The starting design was a 72-residue helical minibinder, modelled with two of its helices lying against a mostly helical face of a RidA family protein from Cellvibrio sp.

Target sequence: MKFFASCLICIFLSACTSKNIERHQINSWEADIGYSQIVKHGNLFYFSGVTCGGATDADALPMCYQALDDLLKKMNLTRDKIIQETIYARNIENLKKQIPMRKQWYGEHFPAATWVQVDRLYDESHRFEIELIVSE

Starting design: NEELRIQYEAVAIMIKGLEKYLAELEKEFAKLEKAGKEDSEEGQDIQEIMENTRERLAELFERMAELIEAAQ

Folding the sequences together gives this model.
Amino acid sequence: MKFFASCLICIFLSACTSKNIERHQINSWEADIGYSQIVKHGNLFYFSGVTCGGATDADALPMCYQALDDLLKKMNLTRDKIIQETIYARNIENLKKQIPMRKQWYGEHFPAATWVQVDRLYDESHRFEIELIVSE
Amino acid sequence: NEELRIQYEAVAIMIKGLEKYLAELEKEFAKLEKAGKEDSEEGQDIQEIMENTRERLAELFERMAELIEAAQ
Repeated sequence: MKFFASCLICIFLSACTSKNIERHQINSWEADIGYSQIVKHGNLFYFSGVTCGGATDADALPMCYQALDDLLKKMNLTRDKIIQETIYARNIENLKKQIPMRKQWYGEHFPAATWVQVDRLYDESHRFEIELIVSE
Repeated sequence: NEELRIQYEAVAIMIKGLEKYLAELEKEFAKLEKAGKEDSEEGQDIQEIMENTRERLAELFERMAELIEAAQ
């Protein structure tokens, strides 16, 4: 008497799927415009640009870096894990004046960096936009 | 010395910017309180950001005090 061997493929759907891509939305408007504040792929975190405004460029740039600190903390990351920084500035000469403050924010670990001037950002009142790539 | 002065000025810029940021956050939170939304997701997020900003300001004031002492 032969047992009919039915090949039962047990798929553990809840236990076996590990997505390489995780999408983190912080604010409700992000879904409305097709945006994710942070996307994790493997060991890398891609931060969508954080923008900042204020009465002057000197007032604004610290606000951007505080917002980046908040995102880093939320993802359990630190500044020394930032491997790439791109700054879009409304006035590049004013960004250059802030190099000492920026250096102090990073401390001893500087990322790959690109700084460019643009005519405007998405919101006309904003002065800087900073995007990062951060490693685990 | 010149290095310490540059560092002090950088910290002062960060403090000024963050004090203004905190004031903006406090105004936005007050609007949520008036609307009864202080316990909403948005209200809790703003409270967390305000707390983090206050912690960072405290660190910067301590850093400023260290720079003043080092300059003596």

The binder's first helix supplied most of the nonpolar contact. Its Ile6 rested on target Pro100, Ala10 on Met101, and Met14 on Met101 and Gln104. Further along, binder Leu18 lay against target Pro62 and Gln66, and Tyr21 against Met63 and Gln66, while binder Lys16 and Lys20 both formed salt bridges with target Asp59.

The second helix made mainly polar contacts. Binder Glu48 paired with target Lys74, Glu55 paired with Lys73, and Asn52 hydrogen-bonded to Asp70 and Lys73. Binder Arg56 leaned on target Gln66, close to target Arg79.

All structures and outcomes here were computed, and none came from an assay. Each trial made one swap in the baseline, the best design up to that point, and was compared with it.

Under A10V in the first trial, the binder's predicted affinity moved downward. Binder Ala10, on the first helix, had sat against target Met101, and with valine there the complex could no longer be modelled with confidence. Valine adds two methyl groups close to the backbone and is less comfortable in a helix than alanine. The likely reading was that the helix approached the target too closely here to admit a larger side chain. The swap was dropped.

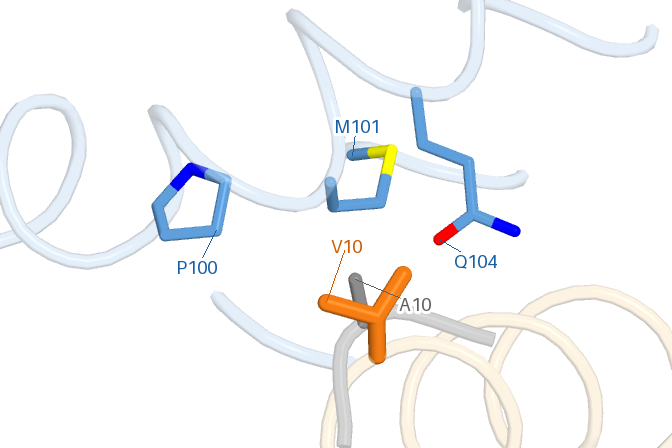
The A10V swap near target Pro100, Met101 and Gln104, with the old side chain in gray, the new one in orange and target residues in blue. Dashes in these pictures mark polar contacts in a single prediction; some don't hold up in repeat predictions, and the text doesn't count them.

Modeling suggested that, upon N52Q, the binder lost affinity for the target. Asn52, on the binder's second helix, had hydrogen-bonded to both Asp70 and Lys73 of the target, whereas the glutamine variant had no reliable placement. Glutamine carries the same amide one carbon further out, so the two bonds may have depended on the shorter reach of asparagine. Asn52 stayed.

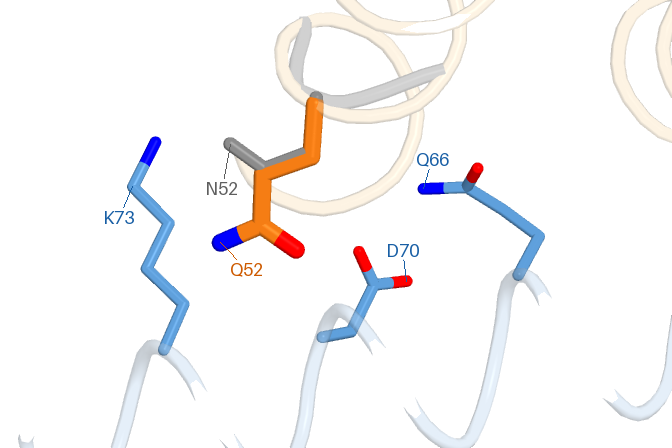
The N52Q variant laid onto the earlier design's pose, with target Gln66, Asp70 and Lys73.

With I6V, the predicted interaction was essentially undisturbed. Binder Ile6, near the start of the first helix, had rested on the ring of target Pro100, and valine, one carbon smaller, only grazed it. Since weakening this contact cost nothing evident, it was probably a peripheral one. The baseline kept isoleucine.

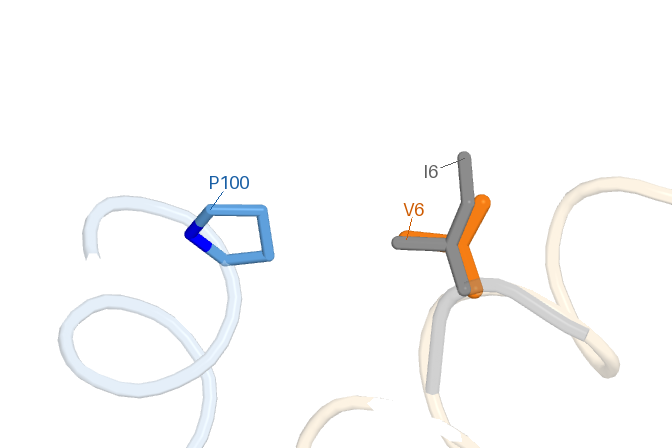
The I6V swap beside target Pro100.

Under N52E, the computed affinity fell. The hydrogen bonds from binder Asn52 to target Asp70 and Lys73 gave way to a complex whose arrangement was uncertain. Glutamate could in principle pair with the lysine, but it would also bring a negative charge up to the aspartate and give up the amide's hydrogen-bond donor. Because neutral glutamine had also fared worse, the extra length common to both was a simpler explanation than charge alone. The swap was not kept.

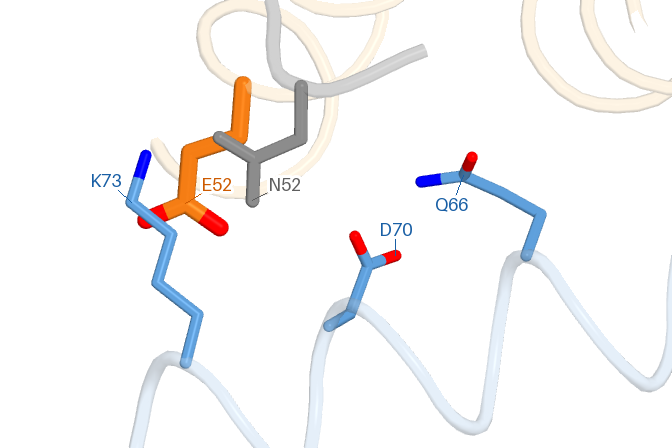
The N52E swap with target Gln66, Asp70 and Lys73.

Modeling indicated that M14F cost the binder affinity. Met14, on the binder's first helix, had nestled against target Met101 and Gln104, and with phenylalanine the model could not settle on how the two proteins met. Both side chains are hydrophobic, but methionine can bend to follow a surface, while phenylalanine ends in a wide, rigid ring. Shape therefore seemed to matter here as well as nonpolar character, and methionine remained.

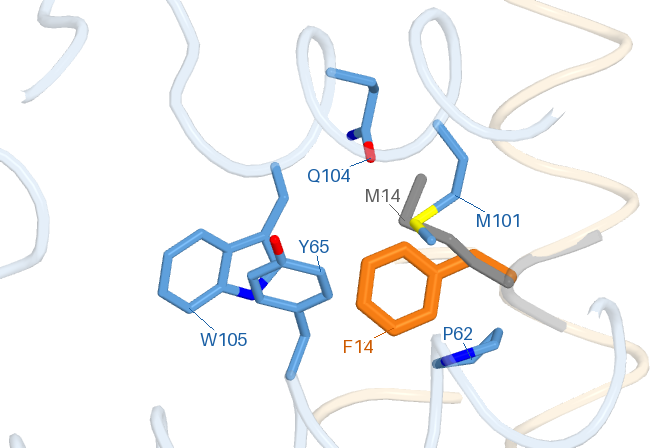
The M14F swap among target Pro62, Tyr65, Met101, Gln104 and Trp105.

Due to Q7R, the modelled interaction was undermined. Binder Gln7, on the first helix, had only brushed target Gln104, yet the arginine variant could not be positioned dependably. A longer, positively charged side chain may have been awkward at this edge of the interface, but so faint an original contact did not explain the loss. The baseline was unchanged.

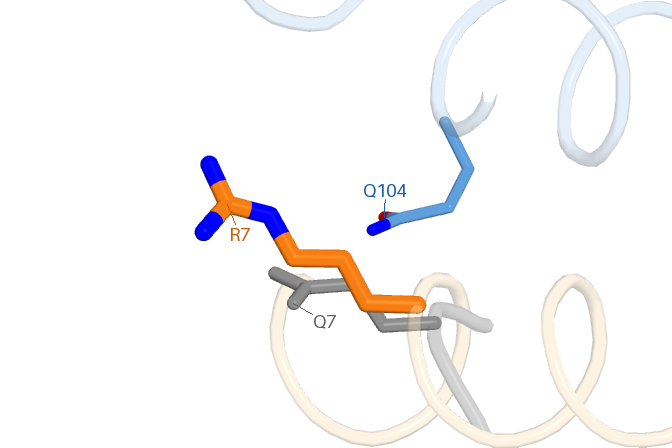
The Q7R swap next to target Gln104.

Under M14N, the predicted affinity again moved downward. Where binder Met14 had covered target Met101 and Gln104, asparagine left no trustworthy model of the complex. It is short and polar, so it would be expected to leave a gap and place an amide against a greasy surface. Taken with the phenylalanine result, this suggested that the site needed a side chain that was both nonpolar and flexible. Met14 was retained.

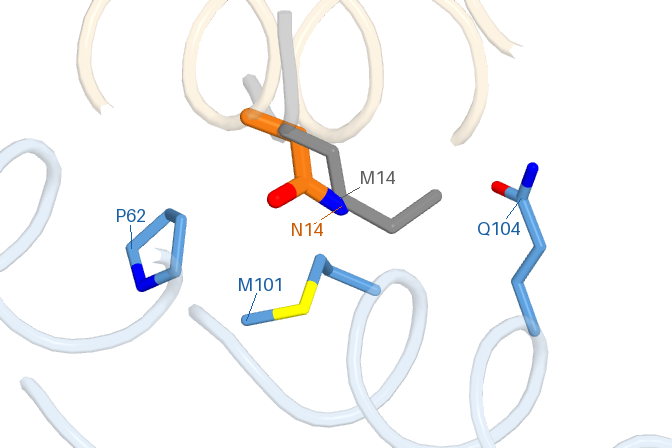
The M14N swap with target Pro62, Met101 and Gln104.

Modeling suggested that, upon A10E, the binder lost affinity. The close contact between binder Ala10 and target Met101 was replaced, as with valine, by an uncertain binding mode. Glutamate suits a helix well, so poor helix formation was unlikely to account for both results. Lack of room fitted both, with the possible added cost here of burying a charge against methionine. Alanine stayed in the baseline.

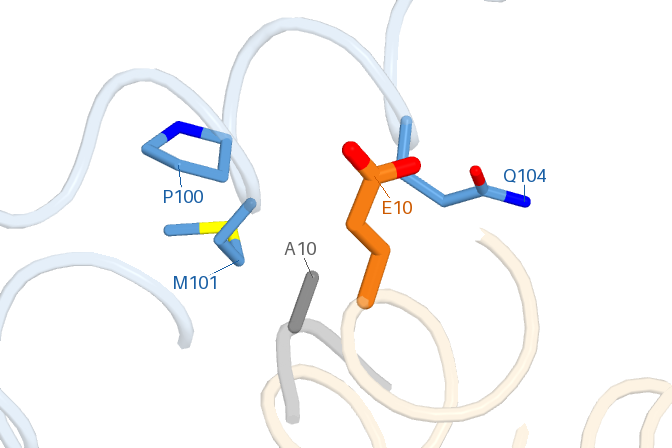
The A10E swap near target Pro100, Met101 and Gln104.

After E48Q, the computed interaction was about as strong as before. Glu48, on the binder's second helix, had formed a salt bridge with target Lys74, while neutral glutamine made no lasting contact with the target. The bridge thus appeared to contribute little, as is common for exposed ion pairs that compete with water. The swap was not adopted.

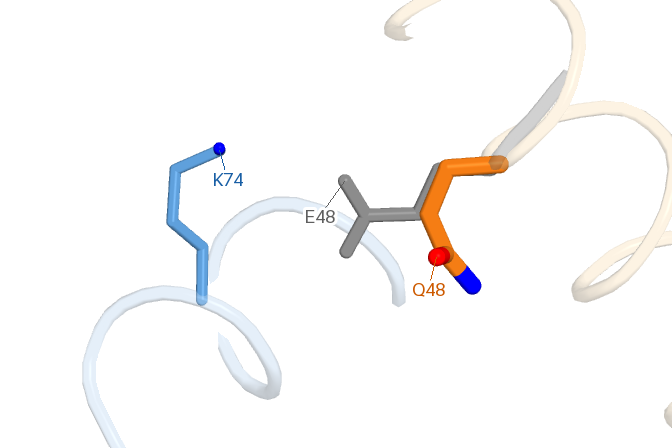
The E48Q swap beside target Lys74.

Under E48W, the predicted affinity moved sharply upward. In place of the salt bridge from binder Glu48 to target Lys74, tryptophan spread across target Asp70, Lys73 and Lys74. Binder Asn52, one helical turn away, also came to press against Asp70.

Although these target residues are charged, the stems of the lysines are hydrocarbon and offer a surface for a broad aromatic ring. Simply removing the charge with glutamine had made no real difference, so the gain most likely came from the surface that tryptophan covered. This variant became the baseline.

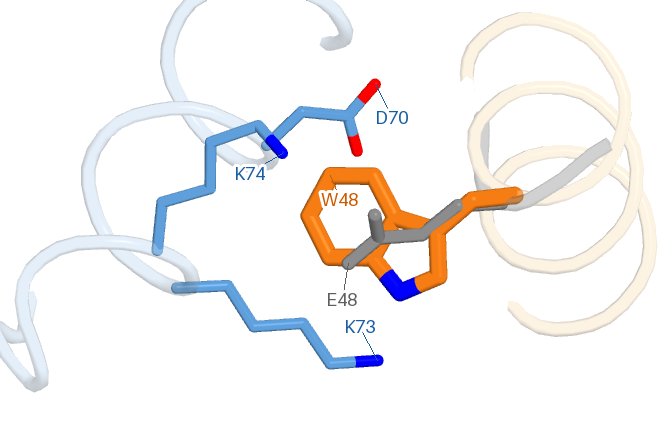
The E48W swap with target Asp70, Lys73 and Lys74.

Modeling suggested that, upon R56M, the binder gained affinity for the target. Arg56, on the binder's second helix, had lain against target Gln66 while holding its positive charge near that of target Arg79. Methionine preserved the Gln66 contact without the charge, and binder Met14 on the first helix picked up a contact with target Trp105. Relief of the repulsion was a plausible cause, perhaps helped by a closer fit around Met14. The swap joined Trp48 in the baseline.

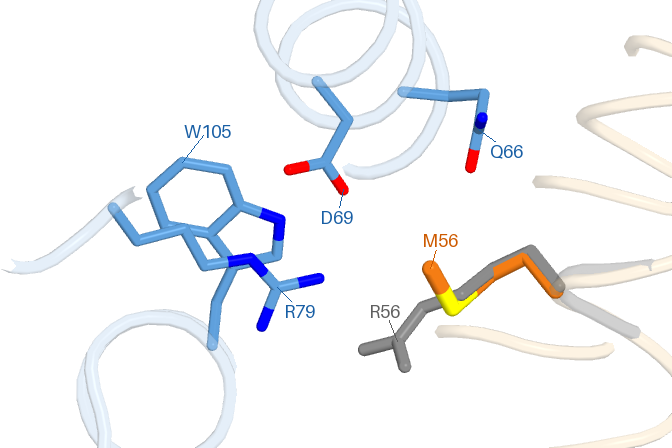
The R56M swap among target Gln66, Asp69, Arg79 and Trp105.

With M56F, the modelled interaction held roughly steady. Binder Met56 had touched target Gln66, whereas phenylalanine lay against target Arg79 and Trp105, and binder Thr53 took up a contact with Gln66. The contacts were rearranged for no net benefit. Two quite different uncharged side chains performing alike supported the idea that losing the positive charge was what had mattered at this position. The baseline kept methionine.

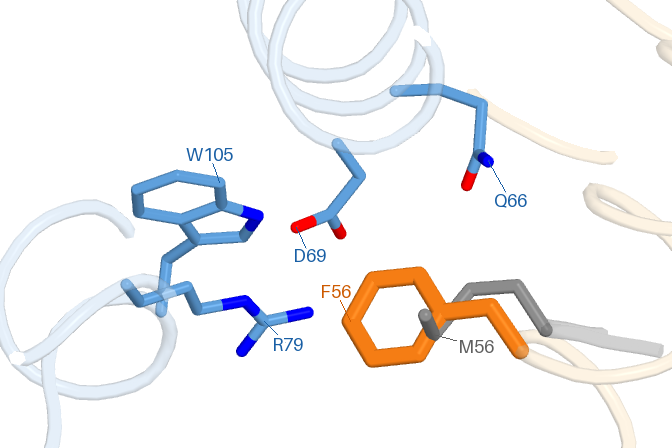
The M56F swap among target Gln66, Asp69, Arg79 and Trp105.

Under I49R, the computed affinity moved upward. Binder Ile49, next to Trp48 on the second helix, had made only glancing contact with target Asp70. Arginine lay along that aspartate and formed a salt bridge with it, so its length and complementary charge probably both helped. The same side chain that had been better removed near target Arg79 appeared useful here, opposite an acid. The swap was carried forward with Trp48 and Met56.

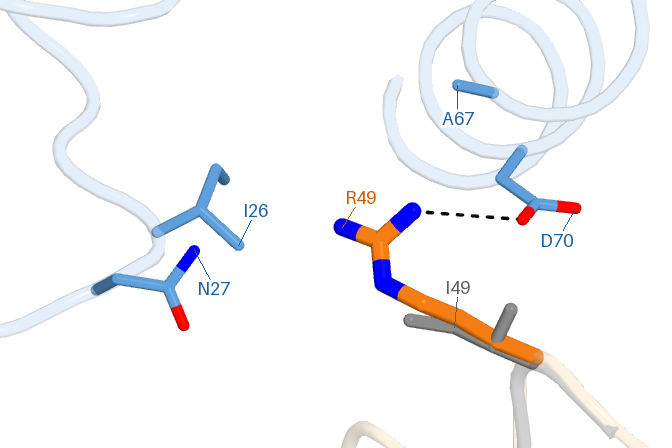
The I49R swap with target Ile26, Asn27, Ala67 and Asp70.

Modeling suggested that, upon G17W, the binder lost a great deal of affinity. Gly17, in the middle of the binder's first helix, had lightly touched target Asp59, Pro62 and Met63, and the tryptophan variant yielded no convincing complex. Glycine has no side chain, so its sparse contacts need not have meant spare room. More likely the helix passed so near the target that a bulky ring forced the two apart. Glycine stayed.

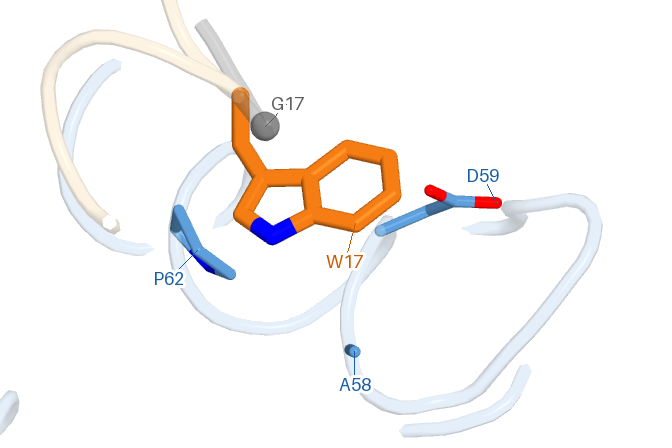
The G17W swap near target Ala58, Asp59 and Pro62.

Following I13L, the predicted interaction was largely undisturbed. Ile13, on the binder's first helix, had skimmed target Ala58, Pro62, Gln98 and Met101, and leucine kept light contact with only Pro62 and Gln98. Neither isomer fitted snugly, which suggested that the position of the branch mattered little. The baseline did not change.

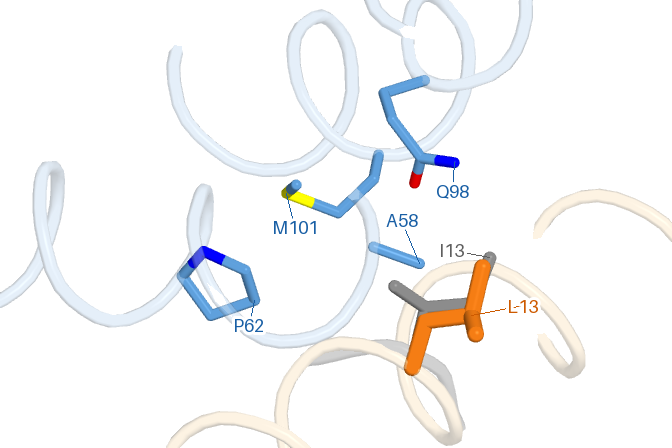
The I13L swap among target Ala58, Pro62, Gln98 and Met101.

Under I13T, the modelled affinity did not move appreciably. Threonine traded the several faint contacts of binder Ile13 for a firmer one with target Ala58. Since a smaller, more polar residue served about as well as isoleucine or leucine, this position appeared to carry little of the interface. Isoleucine was retained.

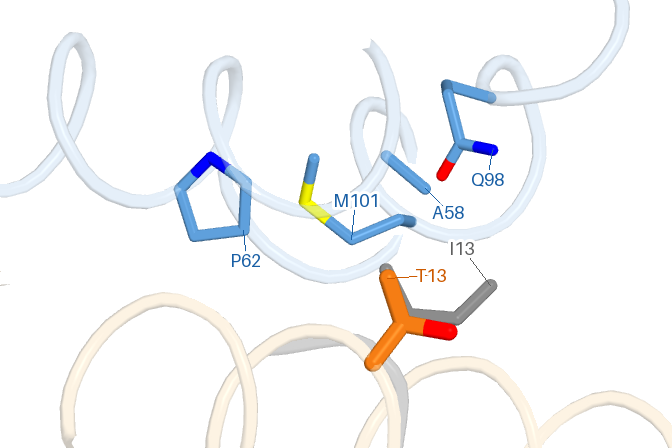
The I13T swap among target Ala58, Pro62, Gln98 and Met101.

The best design overall combined E48W, I49R and R56M, all on the second helix. It was predicted to bind far better than the starting design, and its interface was modelled with confidence.

Final design: NEELRIQYEAVAIMIKGLEKYLAELEKEFAKLEKAGKEDSEEGQDIQWRMENTREMLAELFERMAELIEAAQ

The first helix kept its original contacts, and in the final model binder Ala10 also reached target Gln104, Met14 reached Trp105, and Glu24 rested on Met63. Binder Met56 was no longer among the main contacts, consistent with its benefit having come from the charge it removed.

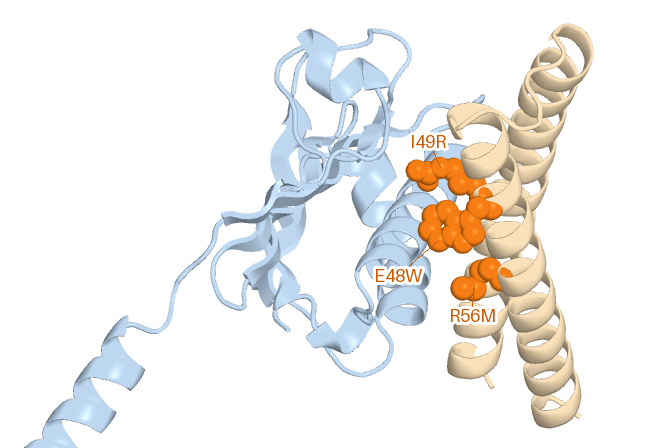
The whole final complex, with the target in pale blue, the binder in pale orange and the side chains that differ from the start as orange spheres.

Against this target, the predictions favored a closely fitted first helix, with small residues at binder positions 10 and 17 and a flexible, nonpolar methionine at 14, facing target Met101, Gln104 and Trp105. Binder Leu18 and Tyr21 covered the target's Pro62, Met63 and Gln66, and binder Lys16, Lys20 and Glu55 supplied salt bridges, although no trial tested these five. Binder positions 6 and 13 tolerated the modest changes tried.

On the second helix, the predictions favored covering the target's Asp70, Lys73 and Lys74 with a broad aromatic ring at binder position 48, an arginine at 49 to pair with Asp70, and the short amide of asparagine at 52. Position 56 did best with an uncharged, hydrophobic side chain. The changes to avoid were added bulk at 10 or 17, a rigid ring or short polar group at 14, a longer side chain at 52, arginine at 7, and a positive charge at 56 beside target Arg79.